Designing a minibinder against Cas2

The target was the bacterial CRISPR-associated endoribonuclease Cas2.

Target sequence: MRMLVFFDLPVVSKADRRAYTVFRRFLLNDGYDMIQFSVYGRILNGTDAAQKHMQRLLANLPSEGSVRVLTVTEKQFASMKLLVGLPLFQEKKVNAAQIALF

Starting minibinder: SDALSLGRDFIRLLRQYAKTGPNPRDYRQAADYLQRVANAAPSDLKAAKEIAEEARELLKRMAKENPAARPIVKAVEFPILVILDEADDADDQ

Co-folded model of the target and the binder:
Amino acid sequence: MRMLVFFDLPVVSKADRRAYTVFRRFLLNDGYDMIQFSVYGRILNGTDAAQKHMQRLLANLPSEGSVRVLTVTEKQFASMKLLVGLPLFQEKKVNAAQIALF
Amino acid sequence: SDALSLGRDFIRLLRQYAKTGPNPRDYRQAADYLQRVANAAPSDLKAAKEIAEEARELLKRMAKENPAARPIVKAVEFPILVILDEADDADDQ
Repeated sequence: MRMLVFFDLPVVSKADRRAYTVFRRFLLNDGYDMIQFSVYGRILNGTDAAQKHMQRLLANLPSEGSVRVLTVTEKQFASMKLLVGLPLFQEKKVNAAQIALF
Repeated sequence: SDALSLGRDFIRLLRQYAKTGPNPRDYRQAADYLQRVANAAPSDLKAAKEIAEEARELLKRMAKENPAARPIVKAVEFPILVILDEADDADDQ
């Protein structure tokens, strides 16, 4: 299973940027990886992982904006297609170096 | 370092934008790359700051030379400001 987090936070003031950074740092420290701008995902391992990471997420929510969560199977996640844009470094190590830099 | 490598990729992408003109899709990709530099910033804050400052100067020149690029410069400015804020806070500690 993989837990996907989608968020849209205000980014106008310095206080807004700090709140954004705090939430983003929480996600990274809790084992999420950036899929694309404002979309983060982590693998759920073990019987209680979904409940554990949901509880941690709920304890670290920003005060403004929106946060959405979707849990998908690893098969569903592996079938995700990049229809437009450049491959991520961790997705296509060799091809990303050749394609993304032209 | 990884932050420096990502930063060089981002600078090349910005130079391509300057040559080809504004394309909203290309600037969203640039924002993705710069956000990844911001995510890597704690491991090498000095390199991340240098990359952000270089990107900021390049974007200023693009907006001066091509007014059509101004909305796009604003769209990619957010991750730059995040990096610079983080560097500022670390200096204050």

All structures and outcomes here are computed predictions, and none has been confirmed by experiment.

The first variant changed the binder from L to F at position 81, and predicted binding was weaker. In the starting design, L81 on helix 4 rested against the target's R17. With phenylalanine, the binder could not be confidently placed on the target, perhaps because a rigid ring fitted poorly beside the arginine. The starting design remained the reference, the best design so far and the base for new variants.

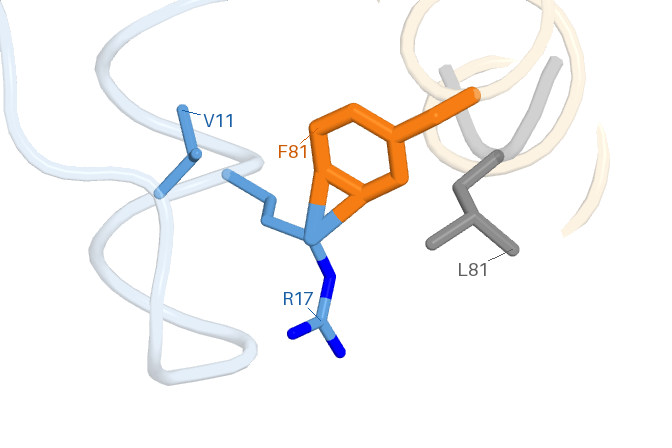
L to F at position 81, with the old side chain in gray, the new one in orange, and target residues V11 and R17 in blue. The close-ups each come from a single predicted structure, whose polar contacts are dashed; only those that persist from model to model count as bonds in the text.

Going from P to Y at position 42 decreased predicted affinity. P42, on helix 2, had lain against the target's R25, and the variant had no reliable binding pose. Proline is compact and constrains the backbone, so either the added bulk or a change in local shape could have been responsible.

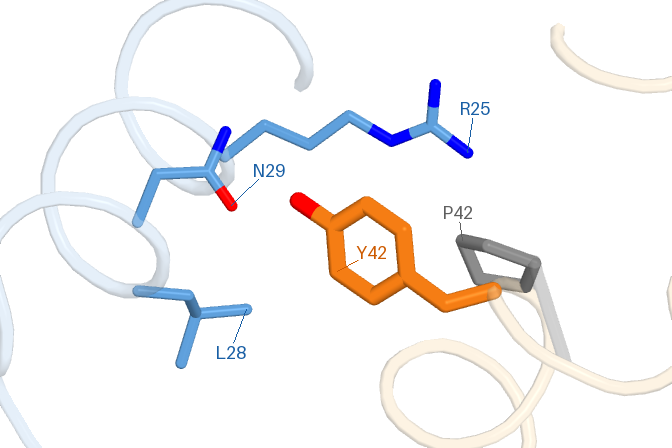
P to Y at position 42, with target residues R25, L28 and N29.

With D to K at position 85, predicted binding was reduced. D85, on helix 4, had touched the target's K14 and formed a salt bridge with its R17. The lysine's contacts could not be established, but a positive charge would probably be repelled by these basic neighbors.

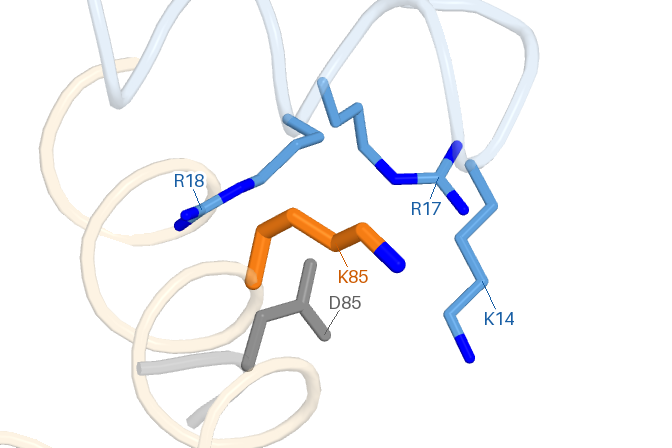
D to K at position 85, with target residues K14, R17 and R18.

The next variant combined D to E at position 9, Q to D at position 16, D to R at position 32 and R to K at position 36. Predicted binding was weaker. D9 and Q16, on helix 1, had made little or no contact. On helix 2, D32 had hydrogen-bonded to the target's backbone at F37, and R36 to its backbone at M34 and I35. Such bonds depend on precise reach and geometry, which made the helix 2 replacements likely suspects, though the variant's placement was uncertain and none was tested alone.

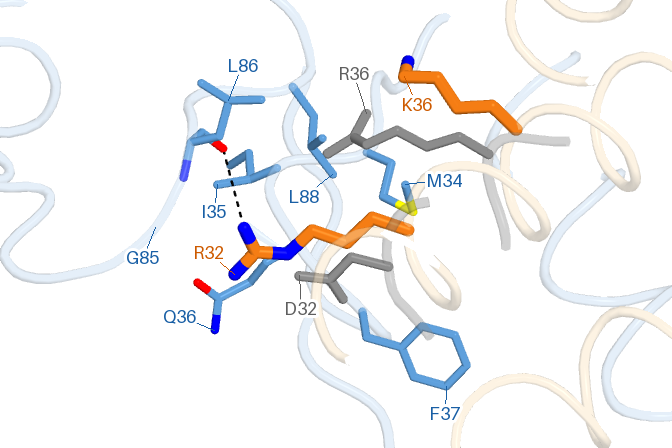
R to K at position 36 and D to R at position 32, with target residues including M34, I35, F37 and L88.

Another variant carried D to E at position 9, D to A at position 32, L to I at position 81 and D to E at position 85. Predicted affinity decreased, and no dependable pose emerged. Alanine could not supply D32's side-chain hydrogen bond, while the replacements at 81 and 85 kept their chemical character but altered shape or reach beside the target's R17. Any of these might have mattered.

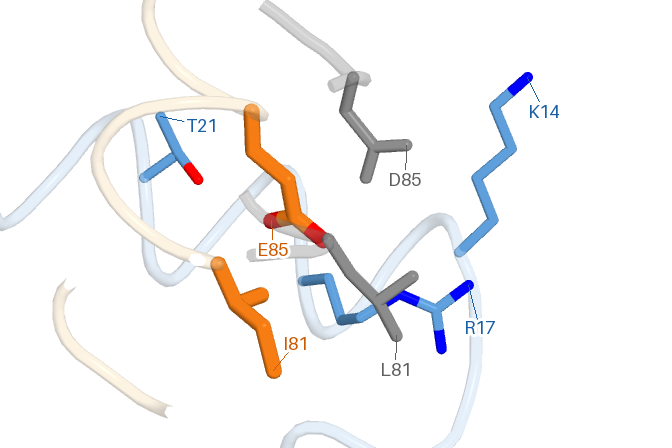
D to E at position 85 and L to I at position 81, with target residues K14, R17 and T21.

Together, R to F at position 36, D to W at position 85, E to W at position 86 and D to E at position 89 reduced predicted binding. The binder's D85, E86 and D89 had formed salt bridges with the target's R17, R25 and R18, respectively. The new contacts were unresolved, but tryptophan has no charge to pair with arginine, and phenylalanine cannot make R36's hydrogen bonds to the target's backbone. The loss of polar pairing plausibly outweighed any added bulk.

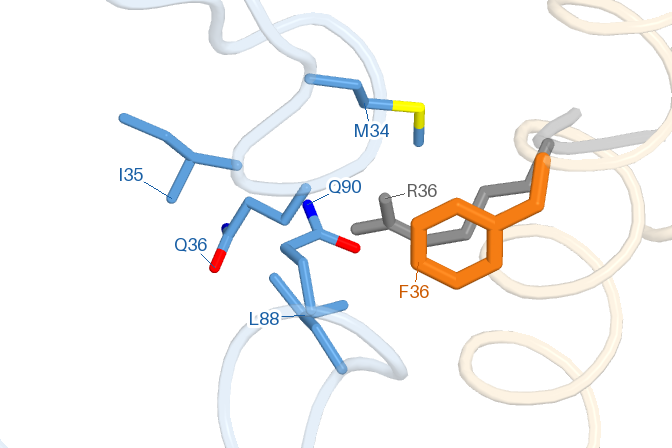
R to F at position 36, overlaid on the earlier design's pose, with target residues including M34, I35 and L88.

With Q to E at position 35, predicted affinity increased. Q35, on helix 2, had hydrogen-bonded to the target's Y20 and sat against its M34 and F37. Glutamate kept those contacts, added a hydrogen bond to the target's Y40 and reached its R24. An acid of nearly the same shape probably suited this site, where tyrosine hydroxyls lay near a positive charge. The binder also shifted, and its own R25 and Y33 lost their packing against the target's V84 and L86. This variant became the reference.

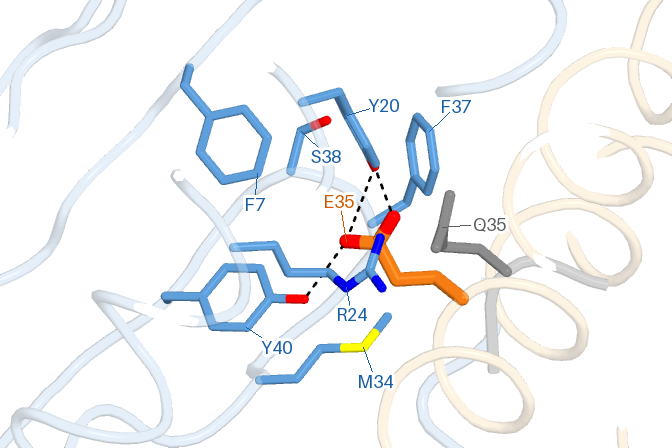
Q to E at position 35, with target residues including Y20, R24, M34, F37 and Y40.

Changing V to T at position 82 left predicted binding essentially unchanged. V82, on helix 4, had touched the target's R17 and Y20. Threonine, similar in size but bearing a hydroxyl, kept the R17 contact and traded Y20 for a hydrogen bond to the target's R24. As the binder moved, its E35 gained a salt bridge to R24, and its Q29 and E86 met the target's L86 and T21. However, hydrogen bonds from E35 to the target's Y40 and from R36 to the target's I35 backbone disappeared. Gains and losses seemed to cancel, and the reference stayed.

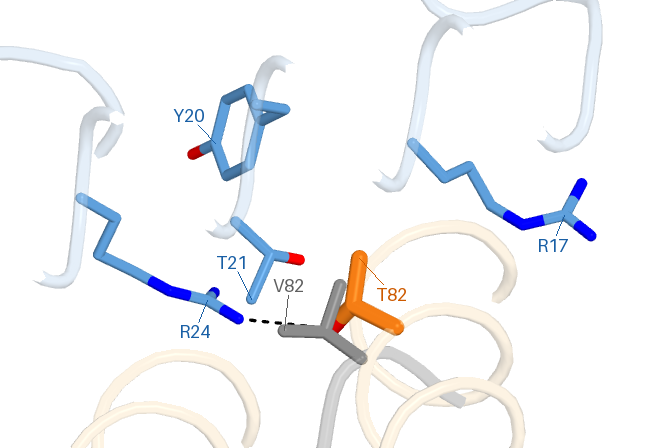
V to T at position 82, with target residues R17, Y20, T21 and R24.

A to V at position 38 gave weaker predicted binding. A38, on helix 2, had hydrogen-bonded to the target's R25 through its backbone, which valine could also do, so that contact did not explain the result. The variant's pose was uncertain, though a branched side chain may have crowded the interface or strained the helix.

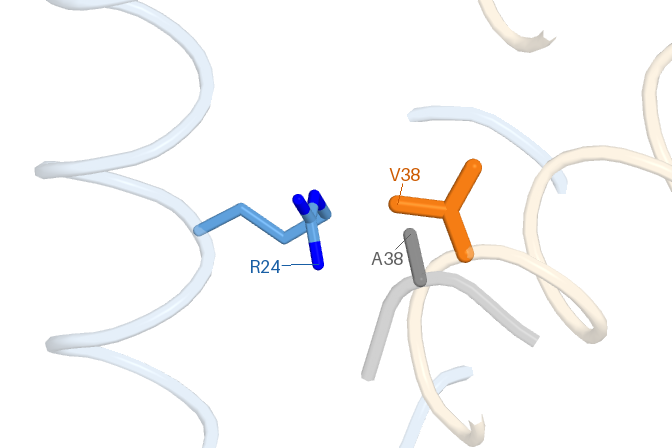
A to V at position 38, with target residue R24.

The next variant joined R to K at position 25, Q to E at position 29, D to R at position 32 and L to F at position 58. Predicted affinity decreased sharply, with no trustworthy pose. The binder's R25 had only grazed the target's L86, Q29 had touched the target's F89, and L58 on helix 3 had lacked a steady partner. Reversing the charge at 32 may have broken the hydrogen bond to the target's F37 backbone, but its effect could not be separated from the others.

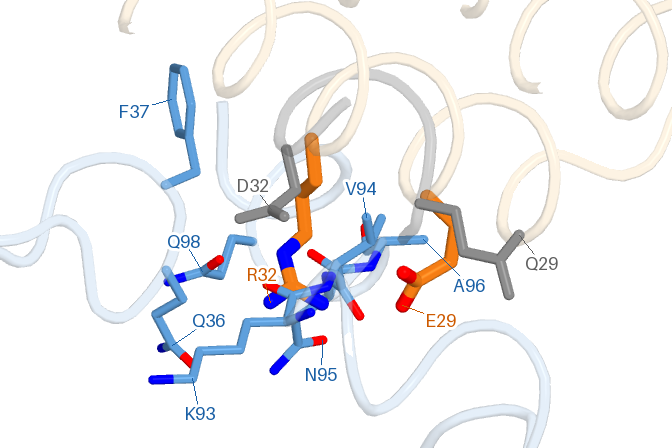
D to R at position 32 and Q to E at position 29, overlaid on the earlier design's pose, with target residues including Q36, F37 and K93.

After Q to V at position 29, predicted affinity was about the same. This helix 2 side chain switched from the target's F89 to its L88, the binder shifted, and R36 lost its hydrogen bond to the target's I35 backbone. The position appeared to accept either residue, and the replacement was not kept.

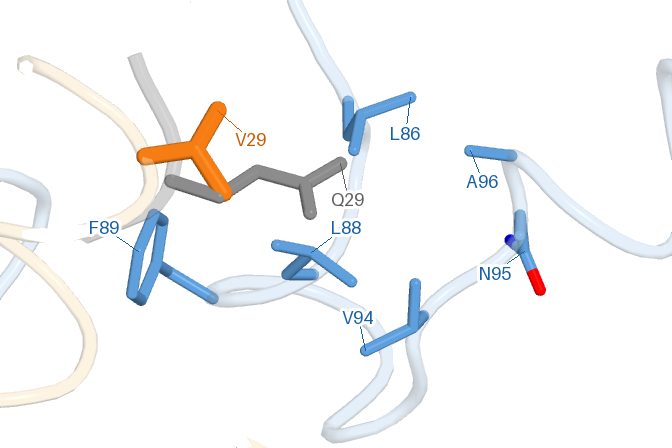
Q to V at position 29, with target residues including L86, L88 and F89.

A variant with D to N at position 9, D to R at position 32, L to E at position 81 and V to A at position 82 had much weaker predicted binding. In the reference, D9 formed a salt bridge with the target's K92, D32 bonded to the target's F37 backbone, and L81 and V82 leaned on the target's R17, with V82 also reaching Y20. The variant could not be placed reliably, possibly because charge pairing, hydrogen bonding and nonpolar packing were all disturbed at once.

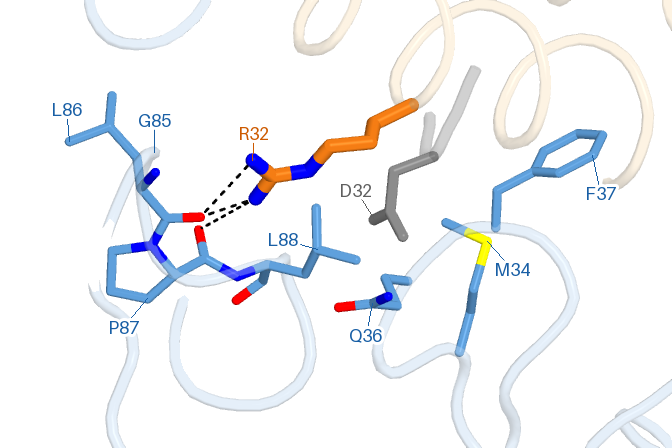
D to R at position 32, with target residues including M34, Q36, F37 and L86.

A to L at position 31 improved predicted binding. Both side chains, on helix 2, contacted the target's F37. The partner was the same, but the larger leucine probably covered more of the aromatic ring. This variant, carrying L31 and E35, became the reference.

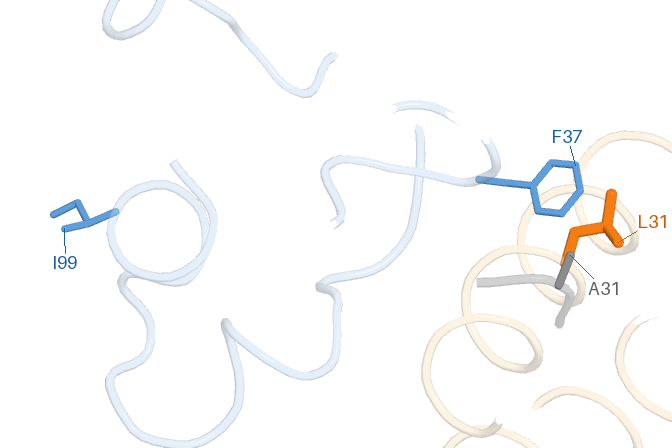
A to L at position 31, with target residues F37 and I99.

The next variant combined D to E at position 2, Y to K at position 17, Y to R at position 33 and V to T at position 82. Predicted binding was stronger. D2 had touched the target's F89, Y33 had brushed the target's L86 and P87, and Y17 had no steady contact. None of their replacements engaged the target consistently. T82 gave up valine's packing against the target's R17 and Y20 and hydrogen-bonded to its R24.

In the shifted pose, the binder's E35 gained a salt bridge to the target's R24 and packing against Y20 but left Y40, while the binder's N39 lost its hydrogen bond to R24. Threonine alone had made little difference in an earlier reference, so no single replacement could take the credit. All four were carried into the new reference.

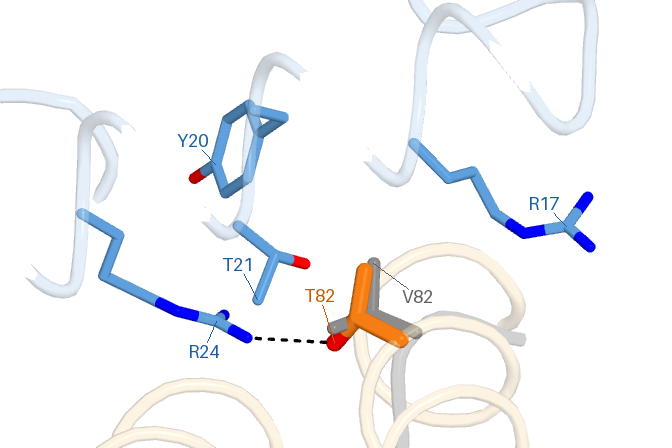
V to T at position 82 in the combined variant, with target residues R17, Y20, T21 and R24.

With R to L at position 25, N to M at position 39, A to E at position 41 and D to R at position 85, predicted binding was greatly reduced. The binder's R25 and A41 had scarcely met the target. N39, on helix 2, had touched the target's L28 and hydrogen-bonded to its Y40 and, through the binder's backbone, to its R25. No clear pose remained. Methionine would likely forfeit the Y40 bond, and arginine at 85 would face the target's R17 with a like charge, so both may have contributed.

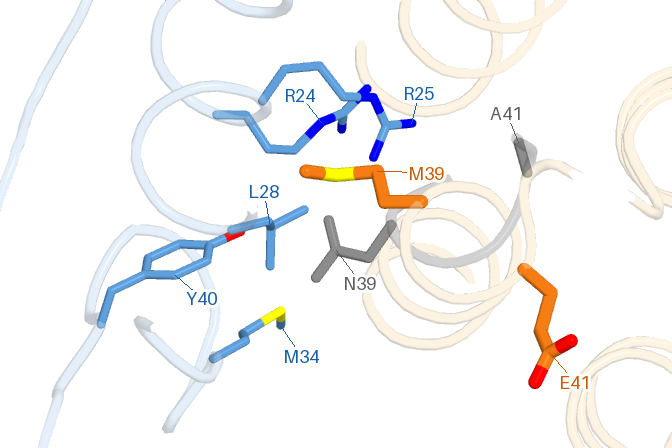
N to M at position 39 and A to E at position 41, overlaid on the earlier design's pose, with target residues including R24, R25, L28 and Y40.

N to D at position 39 decreased predicted affinity steeply. Aspartate is almost the same shape as asparagine, yet the contacts with the target's R25, L28 and Y40 gave way to an uncertain pose. Its side chain cannot ordinarily donate a hydrogen bond, and its charge may have been costly beside the target's L28 and one helical turn from the binder's E35. Nearby arginines apparently did not make every acid welcome.

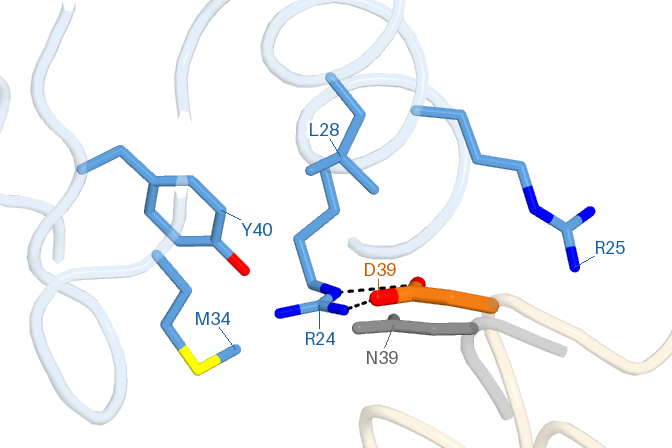
N to D at position 39, with target residues R24, R25, L28, M34 and Y40.

Changing L to Y at position 31 made predicted binding much weaker. Tyrosine still contacted the target's F37, but the binder's N39 lost its hydrogen bond to the target's Y40. The larger, more polar ring may have disturbed how helix 2 sat, although the contacts did not fully explain so large a loss.

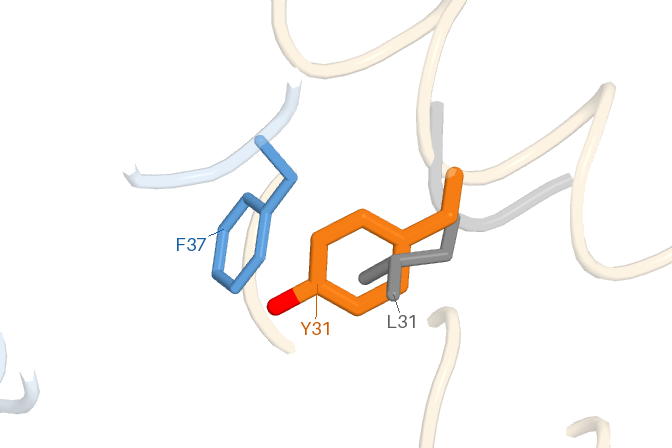
L to Y at position 31, with target residue F37.

The best design overall carried E2, K17, L31, R33, E35 and T82. Its predicted binding was far stronger than the starting design's, and its interface was modelled with confidence.

Final minibinder: SEALSLGRDFIRLLRQKAKTGPNPRDYRQALDRLERVANAAPSDLKAAKEIAEEARELLKRMAKENPAARPIVKAVEFPILTILDEADDADDQ

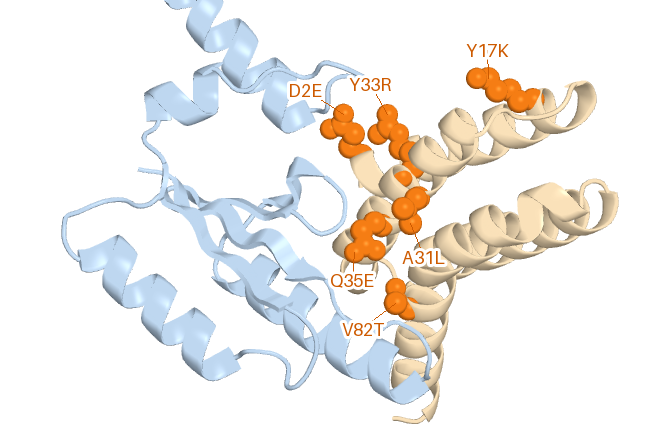
The final complex, with the target in pale blue, the binder in pale orange, and side chains that differ from the start as orange spheres.

The predictions favored a binder that met Cas2 with helices 2 and 4. On helix 2, the clearest preferences were leucine at 31 against the target's F37, glutamate at 35 beside its Y20 and R24, and neutral asparagine at 39 by its L28 and Y40. Compact A38 and P42 fared better than larger replacements. D32 and R36 bonded to the target's backbone and seemed worth keeping, though they were only changed alongside other positions.

On helix 4, the favored design set L81 and the untested F78 against the target's R17, and paired the acids D85, E86 and D89 with the target's R17, R18, R24 and R25. Position 82 accepted valine or threonine. The predictions argued against positive charge at 85, an acid at 39, valine at 38, and the aromatic rings tried at 31, 42 and 81.